Client: The target is T6SS immunity protein Tdi1 C-terminal domain-containing protein, from the PVC group.

Target sequence: MKITWKELTLNPDDMDFDELLSDWRWLVPESMVPIVVTALGDLFLQDDDNRVHWLDTGAGTLEQVASSLPEFEQKIVQPENADRWFLPQLIGDLIDDEKRLGPGQCYSWDVPPGLSGEVCVDNVEPKDIRVHFSLFGQIFQQTKDLPEGTPITEIVIEDDEPSE

Starting nanobody: QVQLVESGGGLVQAGGSLRLSCAASGSYFIKGYSGWYRQAPGKQREVVATSKSSGTLNYADSVKGRFTISRDNDKNTVDLQMNNLKPEDTADYYCRALLYSEDRPGGLYWGQGTQVTVSS

Folding the sequences together gives this model.
Amino acid sequence: MKITWKELTLNPDDMDFDELLSDWRWLVPESMVPIVVTALGDLFLQDDDNRVHWLDTGAGTLEQVASSLPEFEQKIVQPENADRWFLPQLIGDLIDDEKRLGPGQCYSWDVPPGLSGEVCVDNVEPKDIRVHFSLFGQIFQQTKDLPEGTPITEIVIEDDEPSE
Amino acid sequence: QVQLVESGGGLVQAGGSLRLSCAASGSYFIKGYSGWYRQAPGKQREVVATSKSSGTLNYADSVKGRFTISRDNDKNTVDLQMNNLKPEDTADYYCRALLYSEDRPGGLYWGQGTQVTVSS
């Protein structure tokens, strides 16, 4: 299957980014505006100086990836950046495994890579994007200062949604 | 290539009205966030009105009740209706909008601006 921008990204219309980012404000300033939503529930955001940042929700990190929109566009067509940011092979494998996104869904990790989860089809399911953002925002907020190997049983998640 | 272009500015008498329009090129669509900003001579650029992807609208206190932001998906524009204009509304007006495409990256772009002058 050919994987294009259409399969790698989500339409941002009707998304409430204030809600989606409410559990991420410990990392993501309110001045940064989402410009791309990836199928994996990651964001690219543009700041007041037109720099582009990548929120990796599976790692709990925010990284400047470009100093301008033209630079960002140039970097996306480079295979090493496209592979790193969008995981096209994984997206293709998910589609081939009949894990398709419904309305309001993104692909979400069972165990995020930032907590040593494997990057593979068996570790990814379609989930409500609001649940995805809330869960990992809370997880990584609580683990950001912990030593590697700290038991995750000390993490407390506020449950605003039914189990999925 | 990627363009966001304002129109509708000009000279108007105090108490008058103007409608500003901001159009995206046919290869990109205005989706989600959009807004109008202004910059008077010697002052910093300030927000006038914004429309979030959620549908939430916000206005600066100085224009509330006089200005209305709206989006027209058929024309691919975001508009600013300005009523009861005052000399202090004199400024360069800029739109800013998220440009979206299914085929390639979009982004948050500024227009080049349109001048509004309100005479006393």
């Amino acid at each position: 299957m050919k994987i294009t921008w259409k399969e790698l990204t989500l339409n941002p219309d009707d998304m409430d980014f204030d809600e989606l980012l409410s559990d991420w404000r410990w990392l993501v300033p309110e001045s940064m505006v989402p410009i791309v939503v990836t199928a994996l529930g990651d964001l690219f955001l543009q700041d007041d100086d037109n720099r582009v940042h990548w929120l990796d929700t599976g790692a709990g990190t925010l990284e400047q990836v470009a100093s301008s929109l033209p630079e960002f566009e140039q970097k996306i067509v480079q295979p090493e950046n496209a592979d790193r940011w969008f995981l096209p092979q994984l997206i293709g494998d998910l589609i081939d495994d009949e894990k398709r996104l419904g309305p309001g869904q993104c692909y979400s990790w069972d165990v995020p890579p930032g907590l040593s989860g494997e990057v593979c089809v068996d570790n990814v399911e379609p989930k409500d994007i609001r649940v995805h953002f809330s869960l990992f925002g809370q997880i990584f907020q609580q683990t950001k200062d912990l030593p590697e190997g700290t038991p995750i049983t000390e993490i407390v998640i506020e449950d605003d949604e039914p189990s999925e | 290539q990627v363009q966001l272009v304002e129109s509708g500015g000009g000279l108007v008498q105090a108490g008058g009205s103007l409608r500003l329009s901001c159009a995206a090129s046919g290869s990109y669509f205005i989706k989600g966030y959009s807004g109008w900003y202004r910059q008077a001579p010697g002052k910093q650029r300030e927000v006038v009105a914004t429309s979030k992807s959620s549908g939430t609208l916000n206005y600066a206190d100085s224009v509330k009740g006089r200005f209305t932001i709206s989006r027209d998906n058929d024309k691919n524009t975001v508009d600013l209706q300005m009523n009861n204009l005052k000399p202090e509304d004199t400024a360069d007006y800029y739109c800013r909008a998220l440009l979206y495409s299914e085929d390639r990256p979009g982004g948050l772009y500024w227009g080049q601006g349109t001048q509004v002058t309100v005479s006393s």

Consultant: The structures and binding effects discussed here are inferred by computation rather than observed.

Client: Numbering sequentially along each chain, true or false: p.Arg104Lys/p.Pro105Phe in CDR3 weakens the nanobody's binding.

Consultant: True, it is predicted to weaken. In the starting baseline, Arg104 makes a backbone hydrogen bond to target Trp5, while Pro105 rests against target Trp5 and Ile76. The variant has no reliable pose. Losing proline's rigidity may unsettle the loop, but either mutation could be responsible.

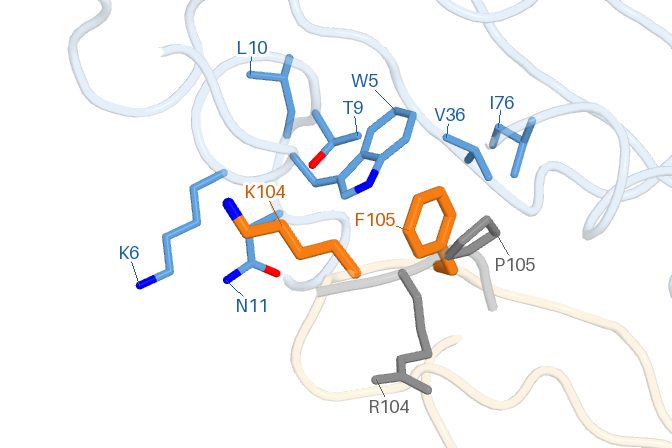
Mutations p.Arg104Lys/p.Pro105Phe near target Trp5 and Ile76, with old side chains gray, new ones orange and target residues blue. The close-ups each come from a single predicted structure, whose polar contacts are dashed; the text goes by what most predictions agree on, which may be fewer bonds.

Client: Should I expect p.Lys52Leu in CDR2 to boost binding?

Consultant: No, expect a large predicted decline. Lys52 forms a salt bridge with target Asp18, which uncharged leucine cannot replace. That may be why the variant finds no convincing placement.

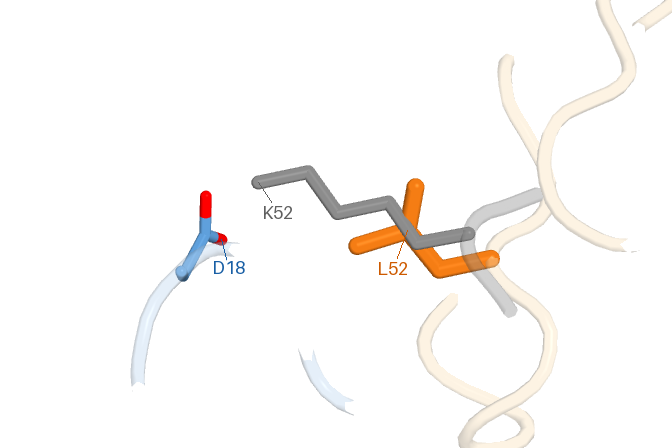
Mutation p.Lys52Leu beside target Asp18, overlaid on the earlier design's pose.

Client: What's p.Ser53Arg/p.Asp103Glu likely to do to binding?

Consultant: Likely diminish it sharply. Ser53 in CDR2 hydrogen-bonds to the backbone of target Met15, while Asp103 in CDR3 only grazes target Trp5. Arginine may be too large so near the target's backbone, but the pose is uncertain and the mutations aren't separated.

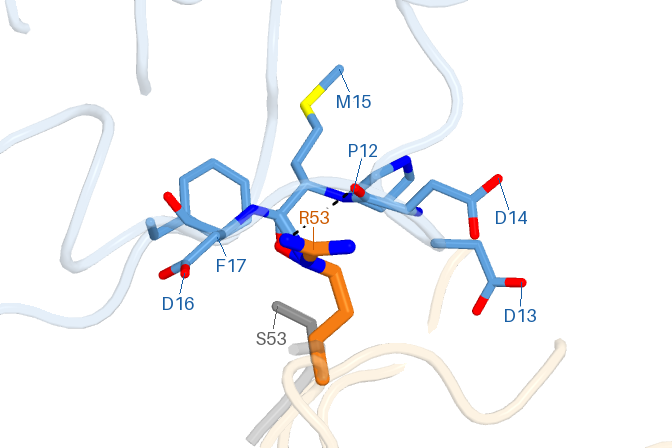
Mutation p.Ser53Arg beside target residues Pro12 through Phe17.

Client: True or false: p.Gly32Ser in CDR1 makes it a weaker binder.

Consultant: True, in the prediction. Gly32 hydrogen-bonds through its backbone to target Asp13. Serine could make that bond too, yet no dependable pose emerges, so space or backbone flexibility may matter here.

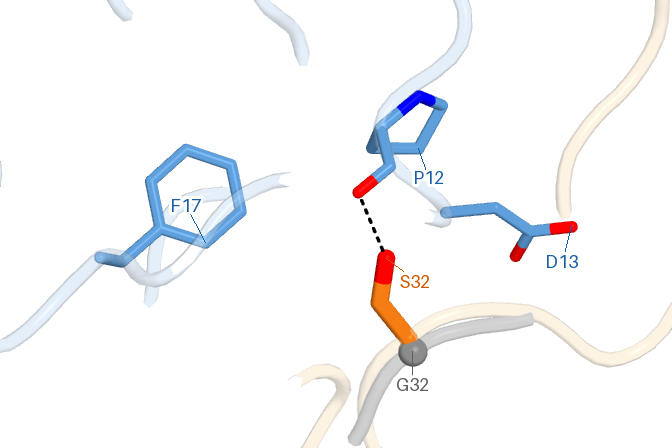
Mutation p.Gly32Ser with target Pro12, Asp13 and Phe17.

Client: Should I expect p.Lys52Arg to improve binding?

Consultant: No, a steep drop is predicted. Arginine keeps the charge that pairs with target Asp18, but the complex can't be modelled with confidence. Since leucine also fares badly, I infer that the site favors lysine's shape as well as its charge.

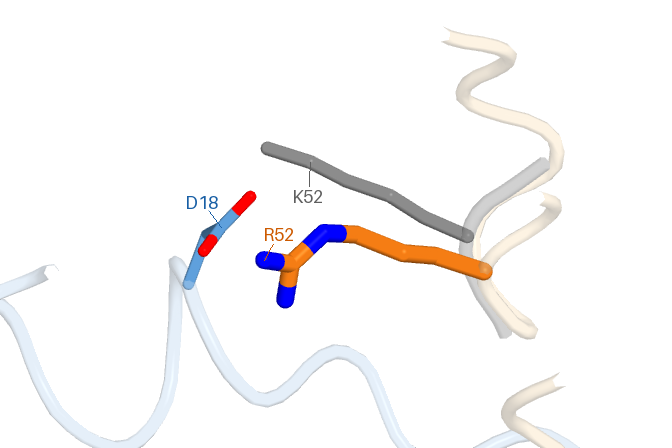
Mutation p.Lys52Arg next to target Asp18.

Client: What's p.Lys31Ser/p.Tyr100Arg likely to do?

Consultant: Likely enhance binding, so this becomes the baseline. In CDR1, Lys31's packing and salt bridge with target Asp13 give way to a hydrogen bond from Ser31 to target Asn11. In CDR3, Arg100 lies against target Asn11 and Pro12, as tyrosine does.

Further along, Pro105 gains target Val36 and Leu108 adds packing on target Ile35 and Gln46, although Arg104 loses its bond to target Trp5. The loop may sit more snugly, but neither mutation can take sole credit.

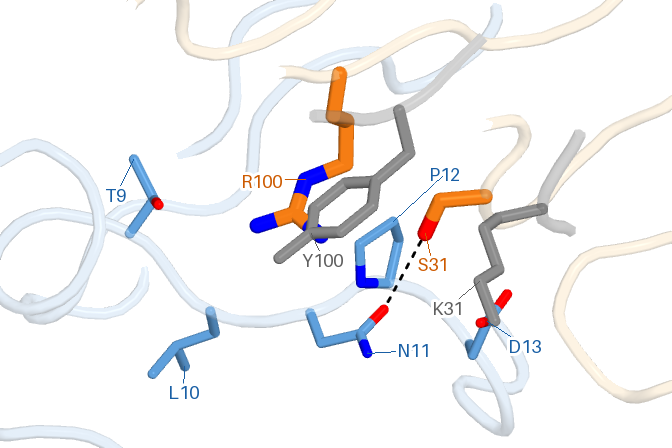
Mutations p.Lys31Ser/p.Tyr100Arg along target residues Thr9 through Asp13.

Client: True or false: p.Asp103Gly/p.Tyr109Asn in CDR3 weakens binding.

Consultant: True, weaker binding is predicted. In this baseline, Asp103 makes a backbone hydrogen bond to target Trp5, and Tyr109 packs against target Leu69 and hydrogen-bonds to target Glu73. Gly103 and Asn109 merely brush Trp5 and Leu69, respectively, and binder Leu98 loses target Pro12. Glycine may loosen the loop, while asparagine lacks tyrosine's reach and broad ring.

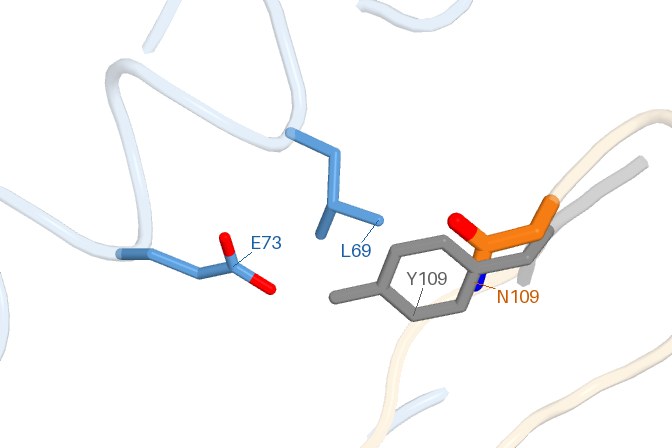
Mutation p.Tyr109Asn with target Leu69 and Glu73.

Client: Should I expect a boost from p.Lys52Leu/p.Leu98Met?

Consultant: No, expect a large decline in modelled binding. The salt bridge to target Asp18 goes again, and flexible methionine replaces a CDR3 leucine that packs on target Pro12 and Ile35. No reliable pose results. Since p.Lys52Leu is very costly alone, this says little about methionine.

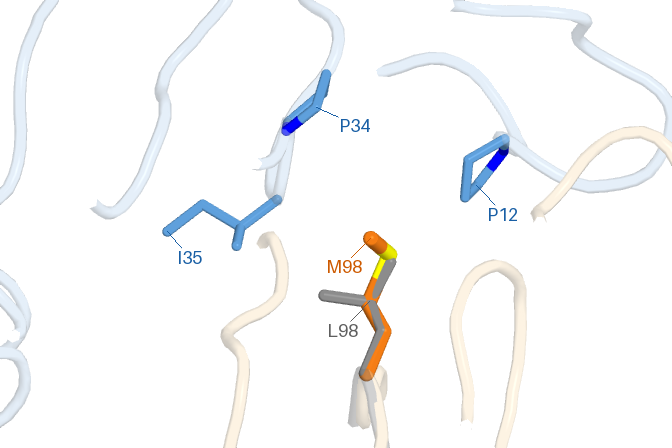
Mutation p.Leu98Met with target Pro12, Pro34 and Ile35.

Client: What's p.Gly32Asn/p.Leu108Gly likely to do?

Consultant: Likely diminish binding greatly. Leu108 in CDR3 covers target Val33, Ile35 and Gln46, and its backbone bonds to Gln46. Glycine removes that hydrophobic side chain, while asparagine adds bulk where Gly32 meets target Asp13. Either could hurt, and the variant's pose is unresolved.

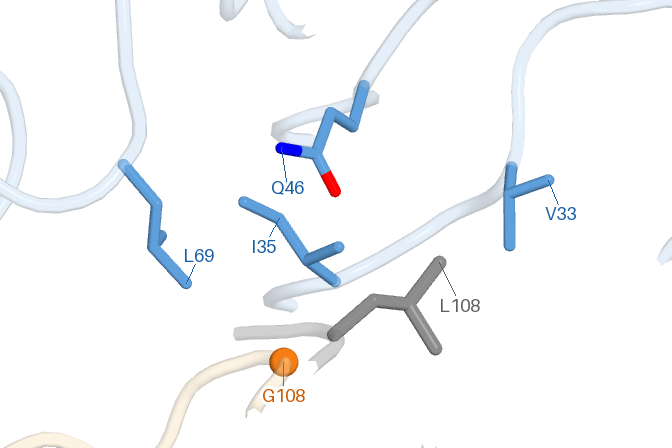
Mutation p.Leu108Gly with target Val33, Ile35, Gln46 and Leu69.

Client: True or false: p.Ser31Phe/p.Leu98Gly weakens binding.

Consultant: False; predicted binding barely shifts, and the baseline stays. Gly98 makes no steady contact, but Phe31, giving up serine's bond to target Asn11, covers target Pro12 and Ile35 in Leu98's place. One hydrophobic side chain seems to stand in for another.

Elsewhere, Arg100 gains a salt bridge to target Asp13 and Arg104 regains its bond to target Trp5. Against that, Gly32 loses its bond to Asp13, and Ser53 loses target Asp14 and Phe17.

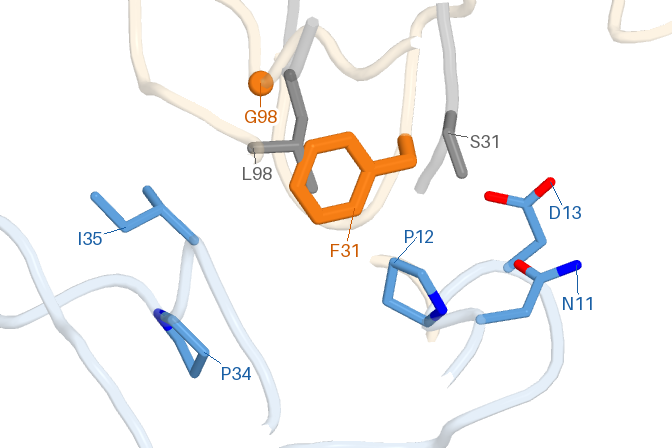
Mutations p.Ser31Phe/p.Leu98Gly with target Asn11, Pro12, Asp13 and Ile35.

Client: Should I expect p.Gly32Ala/p.Gly107Phe to boost binding?

Consultant: No, expect essentially no predicted change, so neither is kept. Ala32 retains the backbone bond to target Asp13 and adds packing on target Pro12. In CDR3, Phe107 reaches target Leu69, Phe72 and Glu73, where glycine makes little contact. However, Ser53 and Ser54 lose their backbone-to-backbone bonds with target Asp14 and Met15. Ser53 finds other contacts, but gains and losses appear to cancel.

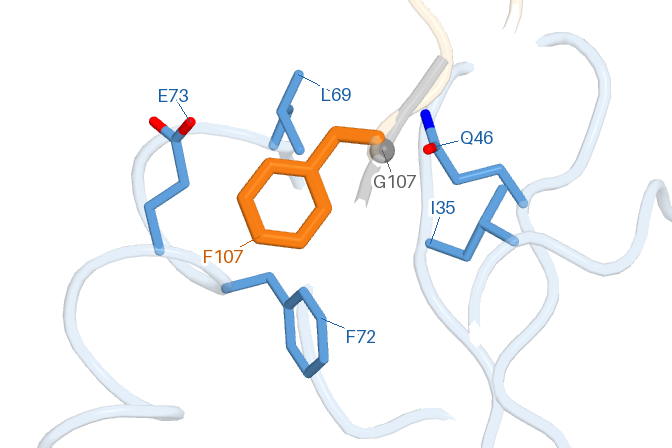
Mutation p.Gly107Phe with target Leu69, Phe72 and Glu73.

Client: What's p.Arg100Thr/p.Leu108Val likely to do?

Consultant: Likely diminish binding markedly. Both side chains become shorter and branch nearer the backbone. Thr100 may fall short of target Asn11 and Pro12, and Val108 of target Val33, Ile35 and Gln46, though no trustworthy pose is available to show it.

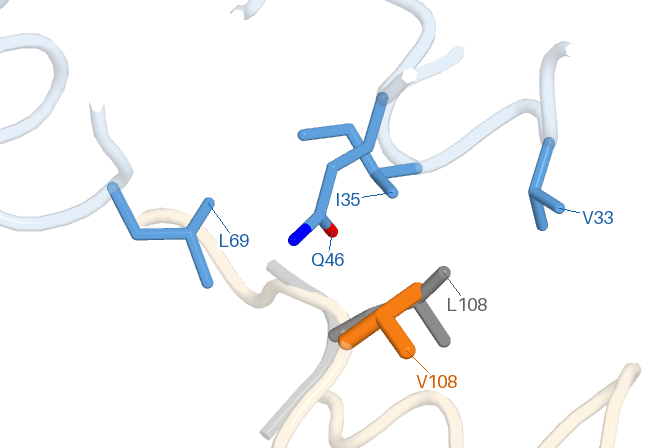
Mutation p.Leu108Val with target Val33, Ile35, Gln46 and Leu69.

Client: True or false: p.Arg100Pro/p.Gly106Tyr weakens binding.

Consultant: True, it is predicted to become much weaker, with no clear placement. Proline removes the long side chain lying on target Asn11 and Pro12 and constrains CDR3. Gly106 only skims target Ile35, Val36, Leu69 and Phe72, but that need not mean there is room for tyrosine.

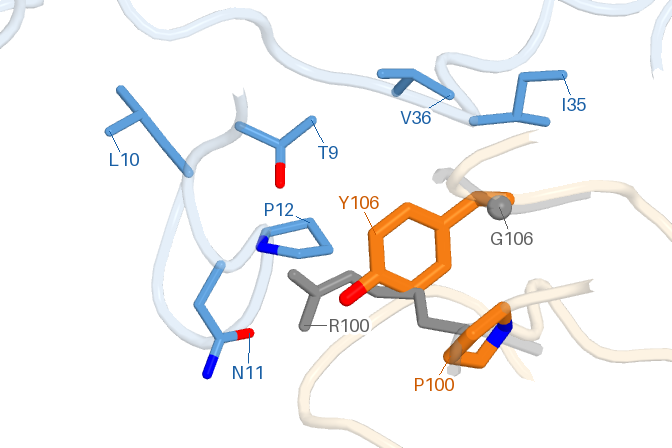
Mutations p.Arg100Pro/p.Gly106Tyr near target Asn11, Pro12, Ile35 and Val36, overlaid on the earlier design's pose.

Client: Should I expect p.Pro105Ile to boost binding?

Consultant: No, a decline is predicted. Isoleucine keeps proline's contacts with target Trp5, Val36 and Ile76 and adds target Phe72 and Phe86, so the contacts don't explain it. Proline's ring may hold the loop in shape, which would also fit the earlier phenylalanine variant.

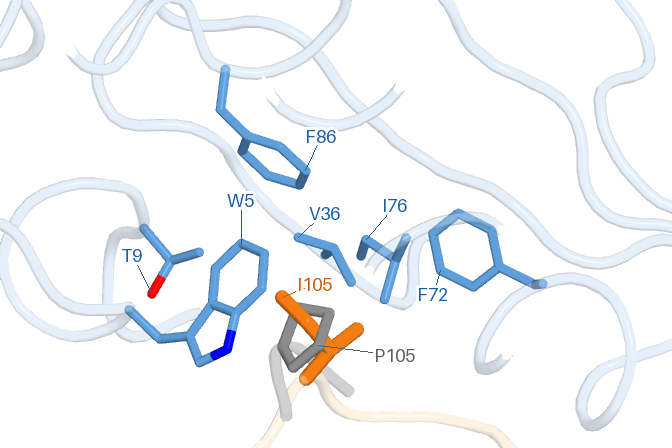
Mutation p.Pro105Ile among target Trp5, Val36, Phe72, Ile76 and Phe86.

Client: What's p.Arg104Val likely to do?

Consultant: Likely enhance binding, and it joins the baseline. Arg104's salt bridge with target Glu73 becomes simple packing by valine, and Arg100 gains a hydrogen bond to target Thr9. A salt bridge from a long, mobile side chain can be worth little in water, and compact valine may steady the loop.

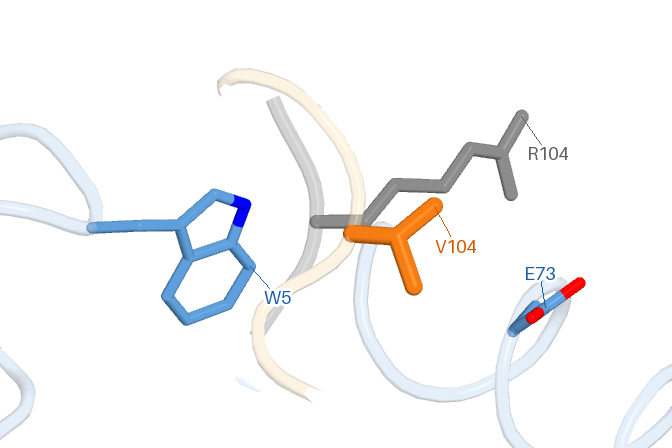
Mutation p.Arg104Val with target Trp5 and Glu73.

Client: True or false: p.Gly32Ile/p.Ser54Tyr weakens binding.

Consultant: True, and the predicted loss is large. Ile32 packs on target Pro12, Asp13 and Phe17 but lacks glycine's backbone bond to Asp13. In CDR2, Tyr54 spreads from target Asp16 onto Phe17 and Asp18 but lacks serine's backbone bond to target Met15. Ser53 also loses target Asp14 and Phe17. Although Ser31 and Arg100 find new polar contacts with Asp13, the added bulk seems to pry the backbones apart.

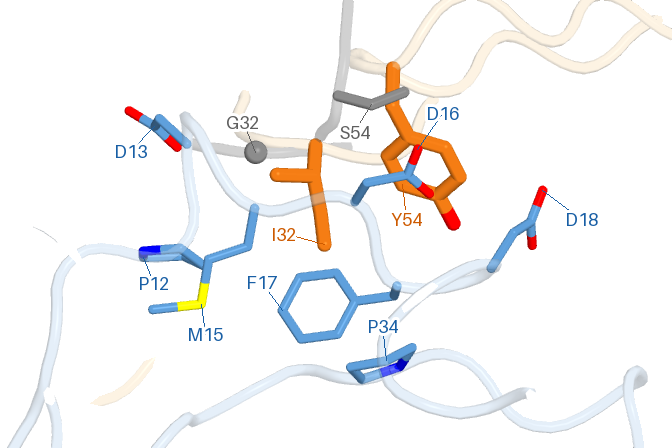
Mutations p.Gly32Ile/p.Ser54Tyr with target Pro12, Asp13 and Met15 through Asp18.

Client: Should I expect p.Ser31Pro/p.Gly106Pro to help binding?

Consultant: No, expect a sharp fall in the prediction, and no dependable pose. Proline lacks the hydroxyl that Ser31 can offer target Asn11. At 106, near target Ile35 and Val36, it may forbid a turn that glycine allows. Their effects can't be separated.

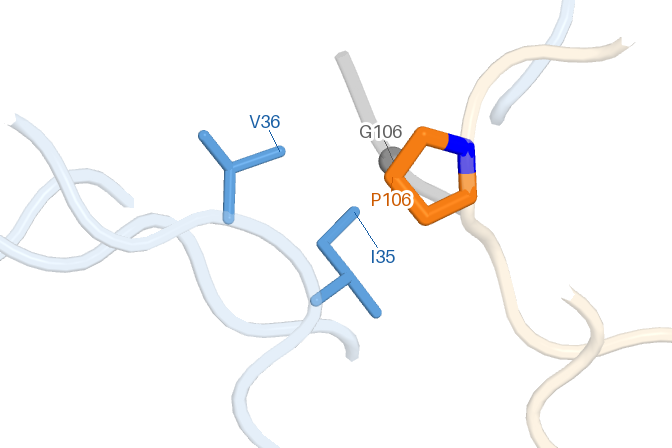
Mutation p.Gly106Pro beside target Ile35 and Val36.

Client: What's p.Gly107Phe likely to do on its own?

Consultant: Likely diminish binding substantially. The ring again packs on target Leu69, Phe72 and Glu73, and Ser31 gains a bond to target Asp13, but Val104 loses its contact with Glu73. Phe107 may compete with valine there. The earlier, neutral variant has both Arg104 and Ala32, however, so either could account for the difference.

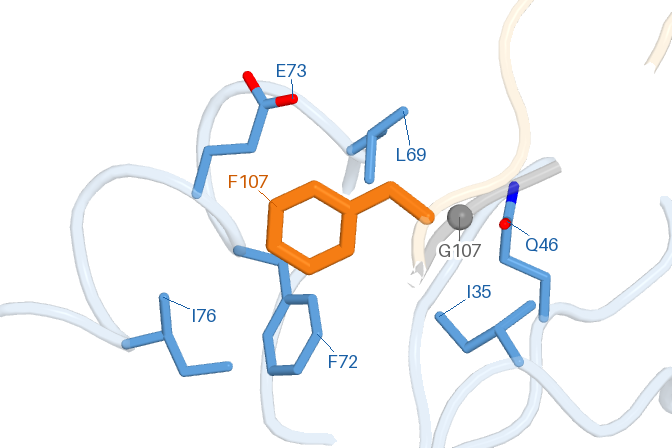
Mutation p.Gly107Phe with target Ile35, Gln46, Leu69, Phe72, Glu73 and Ile76.

Client: Which design comes out best overall?

Consultant: The one carrying p.Lys31Ser/p.Tyr100Arg/p.Arg104Val. Its predicted binding is far better than the starting nanobody's, and its interface is modelled with confidence.

Final sequence: QVQLVESGGGLVQAGGSLRLSCAASGSYFISGYSGWYRQAPGKQREVVATSKSSGTLNYADSVKGRFTISRDNDKNTVDLQMNNLKPEDTADYYCRALLRSEDVPGGLYWGQGTQVTVSS

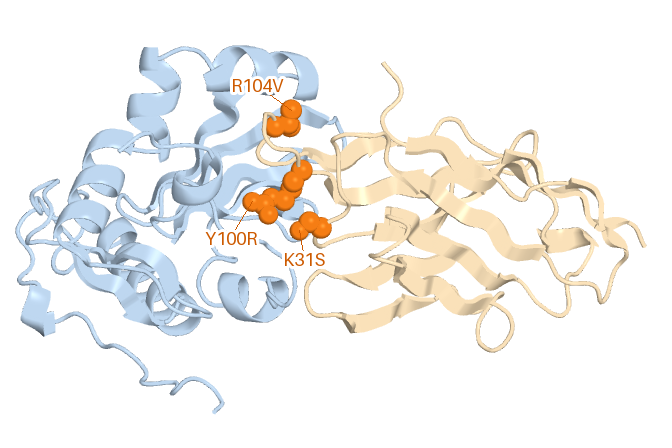
The whole final complex, with the target pale blue, the binder pale orange and side chains that differ from the start as orange spheres.

Client: What does this target want from a binder?

Consultant: Along the target's Thr9 to Asp18 stretch, the predictions favor close backbone contact and well-placed positive charges. That means small binder residues at 32, 53 and 54, lysine specifically at 52 for target Asp18, and framework Arg71 paired with target Asp13. Ser31 and Arg100 are favored as a pair, bonding to target Asn11 and Thr9.

On the more hydrophobic surface, they favor Leu98 on target Pro12 and Ile35, though Phe31 may substitute, and Leu108 on target Val33, Ile35 and Gln46. Pro105 suits target Trp5, Val36 and Ile76, compact Val104 suits target Glu73, and Tyr109 spans target Leu69 and Glu73. Hydrogen bonds from Arg96 to target Asn50 and from Asp103's backbone to target Trp5 complete the interface.

They disfavor replacing Lys52 or Pro105 and, less certainly because those mutations come in pairs, shrinking 108 or 109 or enlarging 32, 53 or 54. Glycine remains the safer choice at 106 and 107. Avoid adding bulk just to touch more of the target, especially at the expense of backbone hydrogen bonds.